User: What surface does this nanobody cover on its target, an anti-sigma B factor antagonist from Streptomyces?

Target: MPSFDVHVSDLLERTVVTVTGELDFDTCPRVTRVTDAVHIRNRTLCLDLAGVPFLDASGLGLLQGLHRHTDAQGGLLLLSGLQAQPRRVLELTGTRTQFRVTTARLGTTAHLPPHHASP

Starting nanobody: QLQLVESGGGLVQPGGSLRLSCEASGFTFGDSLMGWYRQAPGKQRELVAYISSDGSTNYADSVKGRFTISRDNAKNTVYLQMNSLRPEDTAIYYCAKIDLLRGRIPYPYWGKGTPVTVSS

A model of the two together, with the target as the first chain:
């Protein structure tokens, strides 16, 4: 039925985890399994959500848990590719400002901007 | 028919406590993402806390450690325990139901609100 995929690209200064499909109760554990295995330790973890058209409460919980996890290890979490539904969920739940969001598509930019609040 | 009825607001001194209640009807309460929002005069409505169907919670930074959201699915009720209240917590507090439906942009359903005033 709906396909779901998570893959990891380990770049020089950051790790990119790319998610495709919906983030819900059934799929979030697959993301957590991957992100728990990533060596964060003062590095940037980018979560590429360009392939994610929908998240529910479990998906929101995943993002917030990952933010806490990366912060506790001295790392940085960036979100990219937020589609309309996930973006609106973050806005409605007051969590949008807790995340660093980039508009630059991974793989199409030479660098990411420094720690700036997103618009 | 969907209804959200808030109660428990009032006037309280700084450092005091209040417990807000929101009784819900007209939908399956146990499957809902529920929240408390507040709106101070001249400001936009902002999230205070939410609680998901599995009991997971989140809080605005300004209330962490002071406020606790909880739910009682048997009574179709969501609570907000507010401790160590400050004058900046003065607002109208709204209960909300947030539907997360595939293929749709989420839209909150609001209660009528209950006023909270924190003043010496």
């Amino acid at each position: 039925m709906p396909s779901f995929d998570v893959h990891v690209s380990d770049l020089l200064e950051r790790t990119v985890v790319t998610v495709t499909g919906e983030l819900d109760f059934d799929t979030c554990p697959r993301v957590t399994r991957v992100t728990d295995a990533v060596h964060i330790r003062n590095r940037t973890l980018c979560l590429d959500l360009a392939g994610v058209p929908f998240l529910d409460a479990s998906g929101l919980g995943l993002l917030q848990g990952l933010h806490r996890h990366t912060d506790a290890q001295g790392g940085l979490l960036l979100l990219s590719g937020l589609q309309a539904q996930p973006r609106r969920v973050l806005e409605l739940t007051g969590t949008r400002t807790q995340f660093r969001v980039t508009t630059a598509r991974l793989g199409t930019t030479a660098h990411l901007p420094p720690h700036h609040a997103s618009p | 028919q969907l209804q959200l009825v808030e109660s428990g607001g009032g006037l309280v001194q700084p450092g005091g406590s209040l417990r807000l209640s929101c009784e819900a009807s007209g939908f399956t309460f146990g499957d809902s993402l529920m929240g408390w929002y507040r709106q101070a005069p001249g400001k936009q409505r902002e999230l205070v806390a939410y609680i998901s169907s599995d009991g997971s919670t989140n809080y605005a930074d300004s209330v962490k450690g002071r406020f606790t959201i909880s739910r009682d699915n048997a009574k179709n009720t969501v609570y907000l325990q507010m401790n160590s209240l400050r004058p900046e917590d003065t607002a109208i507090y709204y209960c909300a139901k947030i539907d997360l439906l595939r293929g749709r942009i989420p839209y909150p359903y609001w209660g009528k609100g209950t006023p909270v005033t924190v003043s010496s």

Model: It covers a largely helical face and the adjoining loops. With each chain numbered sequentially, the target offers nonpolar F54, L60 and L92, polar Q64 and Q85, basic R88, and acidic E22, D24 and D56. The binder's CDR3 loop reaches from the acidic residues to L92, while its CDR2 and framework lie around L60, Q64 and T93. All structures and binding outcomes here are computational estimates, and none has been measured.

User: Each trial builds on the best design so far, the parent sequence. Does R104Q+I105D improve or worsen binding?

Model: Neither; it looks neutral in the prediction. Binder I105 rests against target A84, Q85 and R88, whereas the aspartate finds no lasting partner. Position 104 only grazes Q85 either way. Binder P106 gains contact with target V89, which may offset the loss. The parent sequence stays.

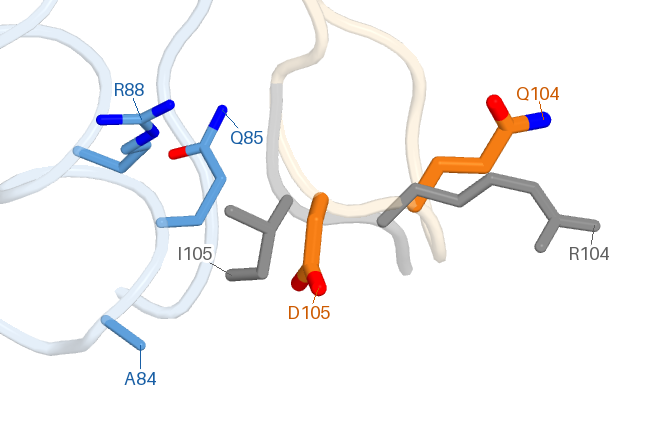
R104Q+I105D near target A84, Q85 and R88, with old side chains gray, new ones orange and target residues blue. Dashes in these pictures mark polar contacts in a single prediction; the description keeps to bonds found in a majority of the models.

User: Suppose someone swaps in L100Y. Is that an upgrade?

Model: No, a large predicted downgrade. Binder L100 sits against target D56, and with tyrosine the nanobody has no reliable modelled placement. The site may have too little room for a long, rigid ring tipped with a hydroxyl.

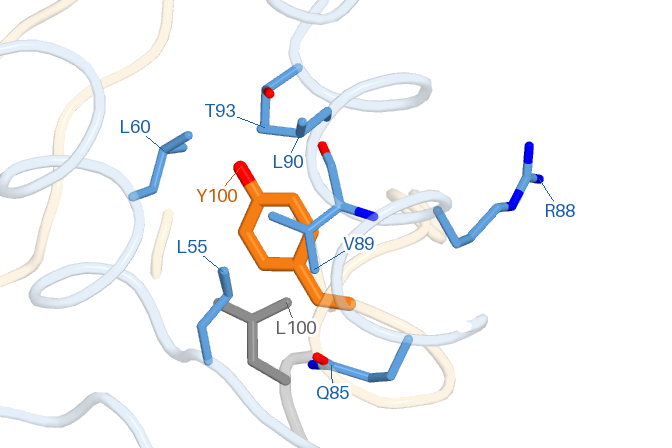
L100Y laid onto the parent's pose, with target L55, L60, Q85 and V89.

User: Any binding penalty from N58Q?

Model: Yes, a penalty is predicted. N58, in the binder's CDR2, hydrogen-bonds to target Q64. Glutamine keeps the amide but adds a carbon, which may put it out of register. The variant's pose is uncertain, so that remains an inference.

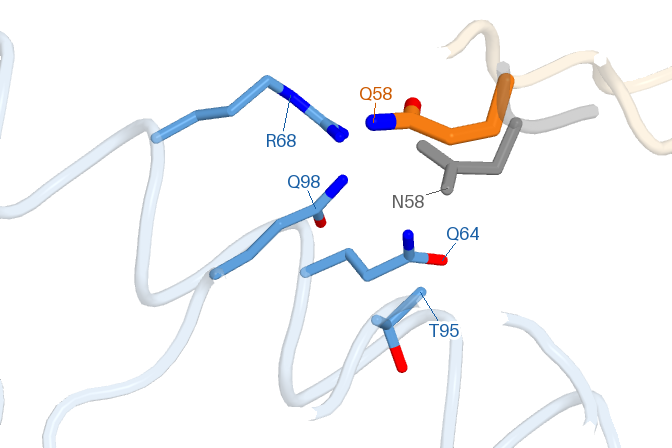
N58Q with target Q64, R68, T95 and Q98.

User: True or false: L100V+R102N boosts predicted affinity.

Model: False; predicted affinity falls sharply. In the parent sequence, L100 meets target D56, while R102 lies against target F54 and forms salt bridges with E22 and D24. The variant shortens both side chains and removes the charge, and no dependable pose emerges. Neither substitution can be blamed alone.

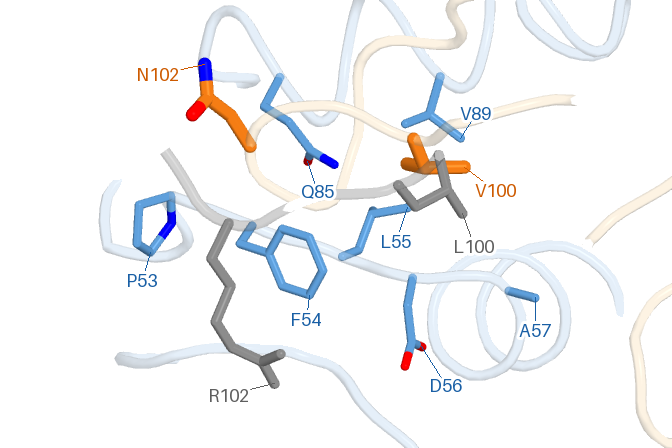
L100V+R102N laid onto the parent's pose, with target F54, D56 and V89.

User: Can you tell me whether Y107R improves or worsens binding?

Model: Neither; the computed result is about level. Both side chains only brush target L92, which may be why such different chemistry is tolerated. Binder L100 adds contact with target F54, but the substitution is not kept.

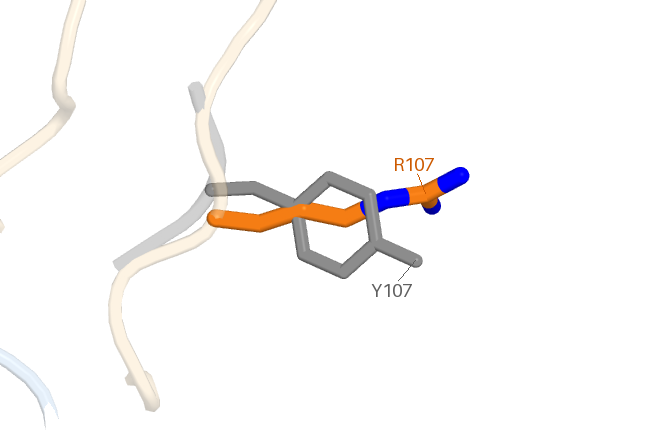
Y107R, with no target residue close enough to draw.

User: Would Y107R+P108V be an upgrade?

Model: Yes, a predicted upgrade, and both enter the parent sequence. V108 presses against target L92 as the proline does, and R107 remains peripheral. Binder L100 and P106 now reach target V89, while I105 leaves target A84 and R88. Since Y107R alone is neutral, P108V probably drives the gain, at least alongside R107. Removing proline's ring may let CDR3 settle more closely onto the nonpolar side of that helix.

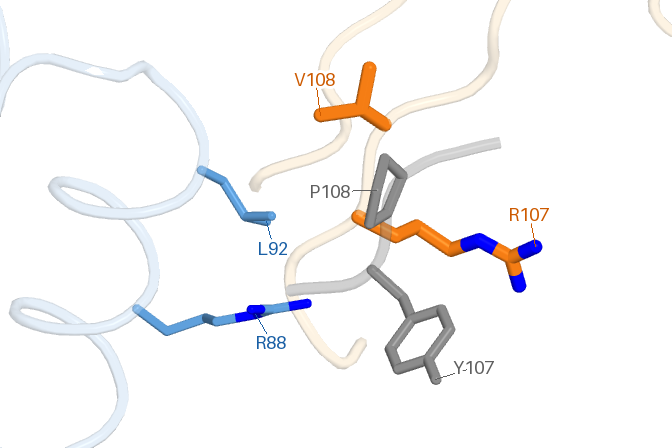
Y107R+P108V with target R88 and L92.

User: Does R102W carry a binding penalty?

Model: Yes, a heavy one in the prediction. Binder R102 pairs with target E22 and D24 and leans on F54, while the tryptophan variant cannot be placed with confidence. Losing the charge and also forcing a bulky double ring beside two acids may be more than this site accepts.

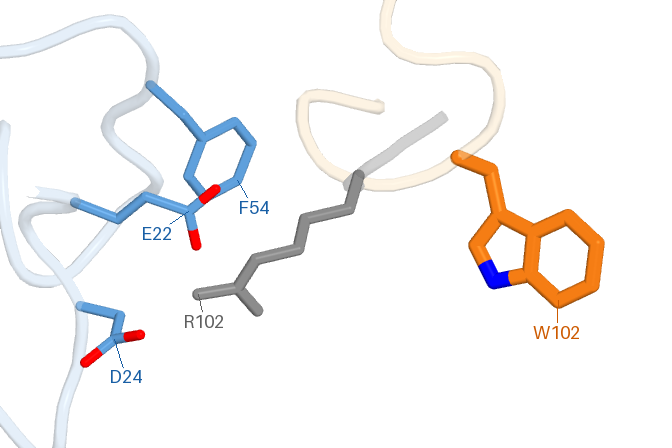
R102W laid onto the parent's pose, with target E22, D24 and F54.

User: True or false: L100N raises predicted affinity.

Model: False; predicted affinity drops steeply. The leucine contacts target D56 and V89. Asparagine instead touches F54 and hydrogen-bonds to Q85 and the L55 backbone. Binder P106 also loses target V89, although binder I98 and I105 pick up contacts. The new hydrogen bonds probably fail to repay the lost nonpolar packing and the cost of stripping water from an amide.

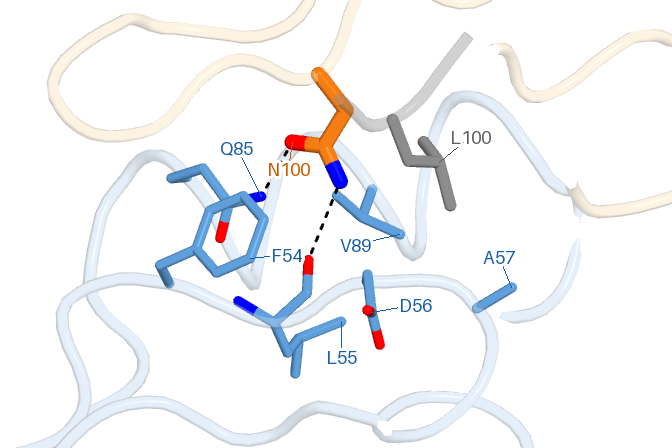
L100N with target F54, L55, D56, Q85 and V89.

User: Can you tell me whether L100F+R107T improves or worsens binding?

Model: It worsens predicted binding. F100 keeps target D56 and V89 and adds F54 and A57, while T107 loses the faint touch on L92. Binder I105 returns to target A84 and R88, and P106 reaches target L92. The broader contact does not explain the decline, and either substitution could be responsible.

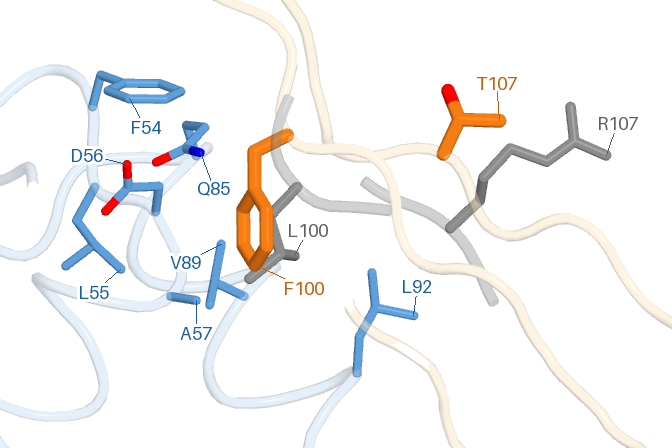
L100F+R107T with target F54, D56, A57, V89 and L92.

User: Suppose R102F+V108M goes in. Is that an upgrade?

Model: No, the prediction is more of a wash, and the parent sequence stays. F102 gives up the salt bridges and holds no stable contact, while M108 keeps target L92. Binder L100 gains target L60, Y37 moves its hydrogen bond from the backbone of target L92 to that of T93, and N58 loses its bond to target Q64. The salt bridges are thus dispensable in this combination, perhaps because packing elsewhere compensates.

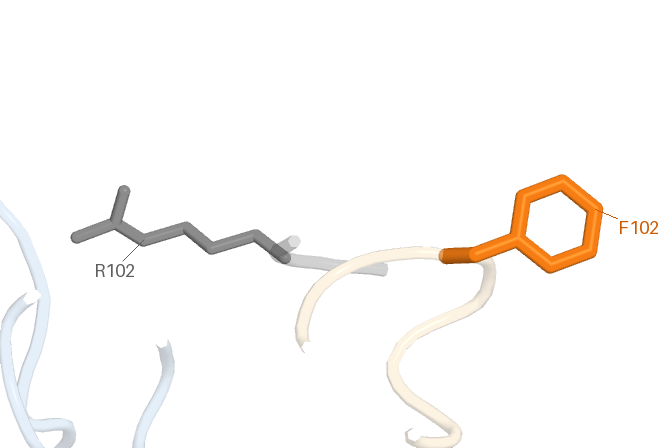
R102F with the old binder laid onto the new pose and no target residue close enough to draw.

User: Any penalty from Y50A?

Model: Yes, a large predicted penalty. Y50, in the binder's CDR2, lies against target L60 and hydrogen-bonds to Q64. Alanine's methyl group can probably do neither job, and the variant has no convincing pose.

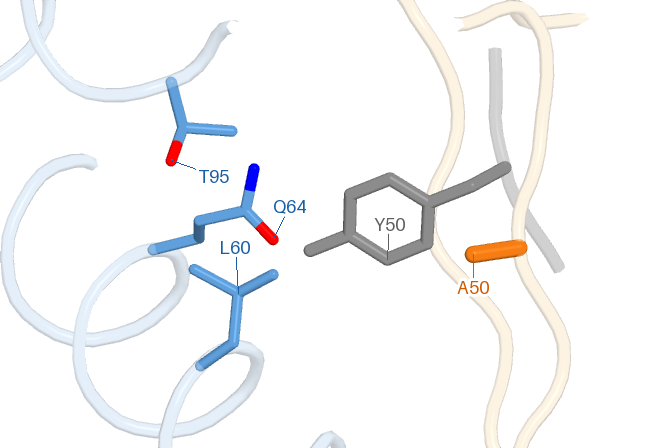
Y50A with target L60, Q64 and T95.

User: True or false: R107I boosts expected affinity.

Model: False; expected affinity goes down. The arginine skims target L92, and isoleucine makes no consistent contact. Binder I105 and P106 gain contacts, but L100 loses target V89. The cost may therefore be indirect, through a change in the shape of CDR3.

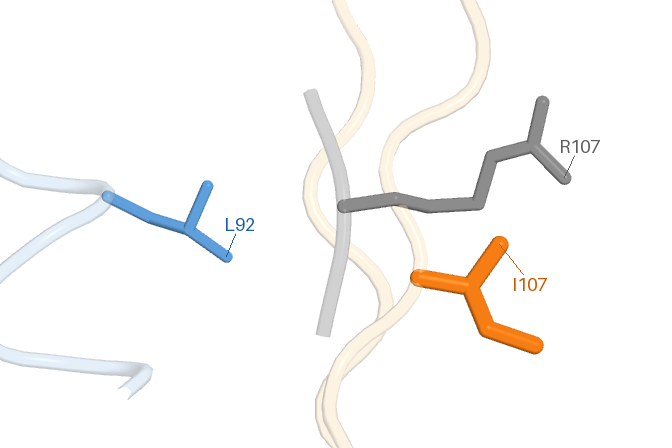
R107I with target L92.

User: Does Y50T improve or worsen binding?

Model: It greatly worsens predicted binding. Threonine retains a hydroxyl, but is probably too short to span target L60 and Q64 as tyrosine does, and the nanobody's placement becomes uncertain. Together with Y50A, this suggests that the ring's reach and surface matter.

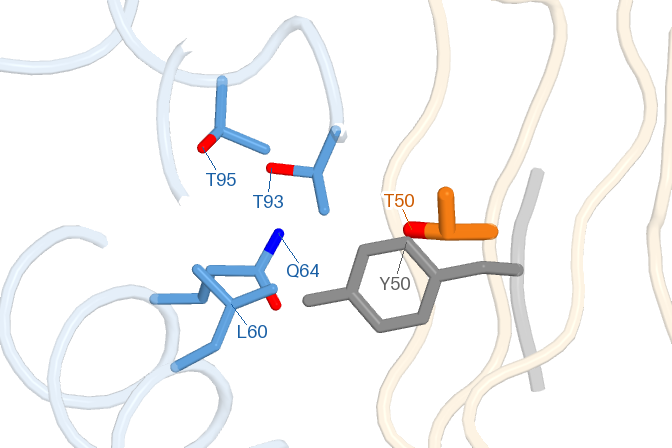
Y50T with target L60, Q64, T93 and T95.

User: Would swapping in S52L be an upgrade?

Model: Yes, a computed upgrade, and it joins the parent sequence. The CDR2 serine hardly reaches target A57, whereas leucine rests against it, a suitable pairing of nonpolar side chains. The backbone of binder T57 gains a hydrogen bond to target R68. Binder Y37 settles against target T93 and bonds to its backbone instead of L92's. The benefit may come from the direct contact, this wider adjustment, or both.

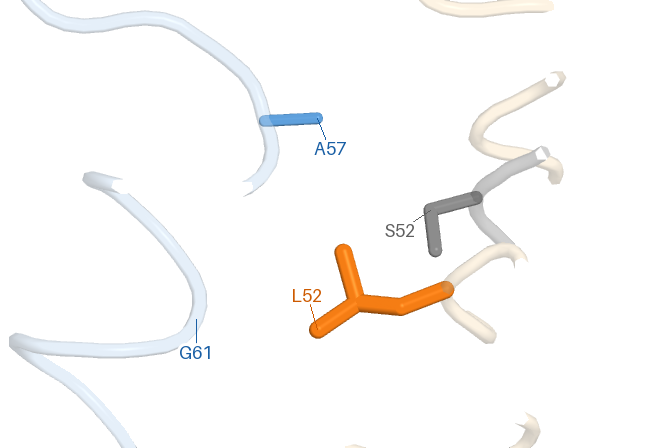
S52L with target A57 and G61.

User: Is there a binding penalty from P106W+R107I?

Model: Yes, a severe one is predicted. Binder P106 nestles against target R88 and V89, with R107 at the edge of target L92, and the variant yields no trustworthy pose. R107I alone costs less, though in an earlier parent sequence, so replacing compact proline with tryptophan probably adds to the damage.

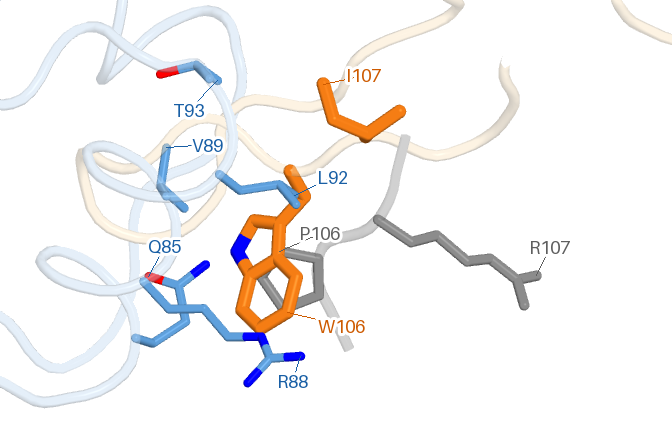
P106W+R107I laid onto the parent's pose, with target R88, V89 and L92.

User: True or false: L101R+I105E increases predicted affinity.

Model: True, predicted affinity goes up, and both are carried forward. Binder position 101 only grazes target F54 before and after. I105 has no lasting contact in this parent sequence, E105 just reaches target R88, and binder L52 loses target A57. These contacts do not explain the gain. Longer-range attraction is plausible, with E105 near R88 and R101 near the target's acidic loops, but neither substitution is tested alone.

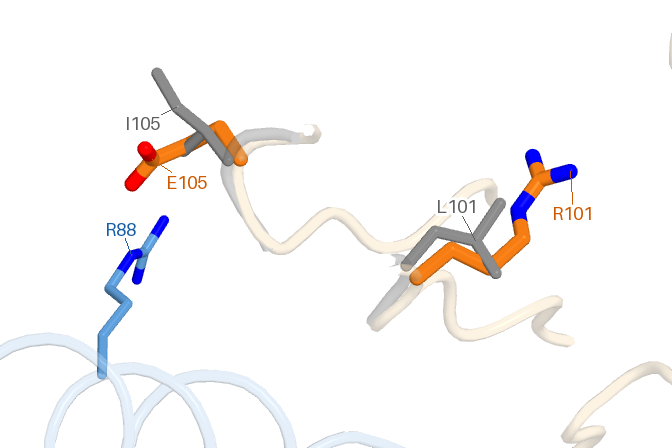
L101R+I105E with target R88.

User: Which design comes out best overall?

Model: The one carrying S52L+L101R+I105E+Y107R+P108V. It is predicted to bind far better than the start, with a confidently modelled interface.

Final sequence: QLQLVESGGGLVQPGGSLRLSCEASGFTFGDSLMGWYRQAPGKQRELVAYILSDGSTNYADSVKGRFTISRDNAKNTVYLQMNSLRPEDTAIYYCAKIDLRRGREPRVYWGKGTPVTVSS

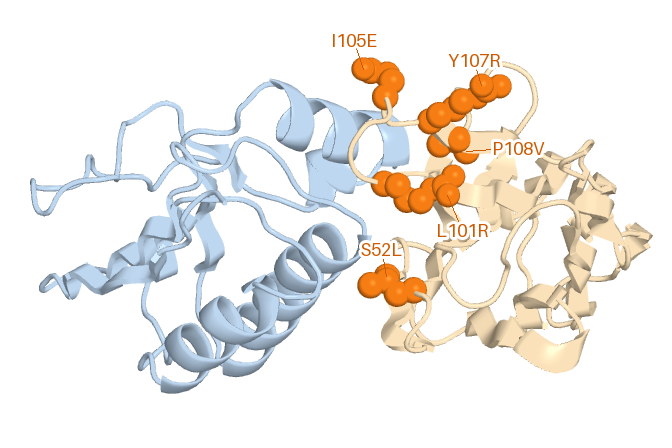
The whole final complex, with the target pale blue, the binder pale orange and side chains that differ from the start as orange spheres.

User: What does this target want from a binder?

Model: The predictions favor compact nonpolar side chains in CDR3: L100 against target D56, L60 and V89, P106 against R88 and V89, and V108 against L92. They also favor keeping the aromatic Y50, which in the final model lies across target L60, Q64 and T95, and the short amide of N58, which there touches target Q64 and hydrogen-bonds to Q98. Further support comes from binder L33 on target A57, Y37 on target T93, and the backbones of T57 and Y59 bonding to target R68 and Q98.

Complementary charge appears to suit the edges. Binder R102 pairs with target E22 and D24, although R102F+V108M is tolerated, and R101 with E105 is favored as a pair. Leucine is preferred to serine at binder position 52, even though its contact with target A57 does not persist.

The predictions argue against small side chains at binder position 50, glutamine at 58, tyrosine or asparagine at 100, tryptophan at 102 and probably 106, and isoleucine at 107. Extra contacts alone do not ensure better predicted binding, especially when they cost the nonpolar fit around target V89.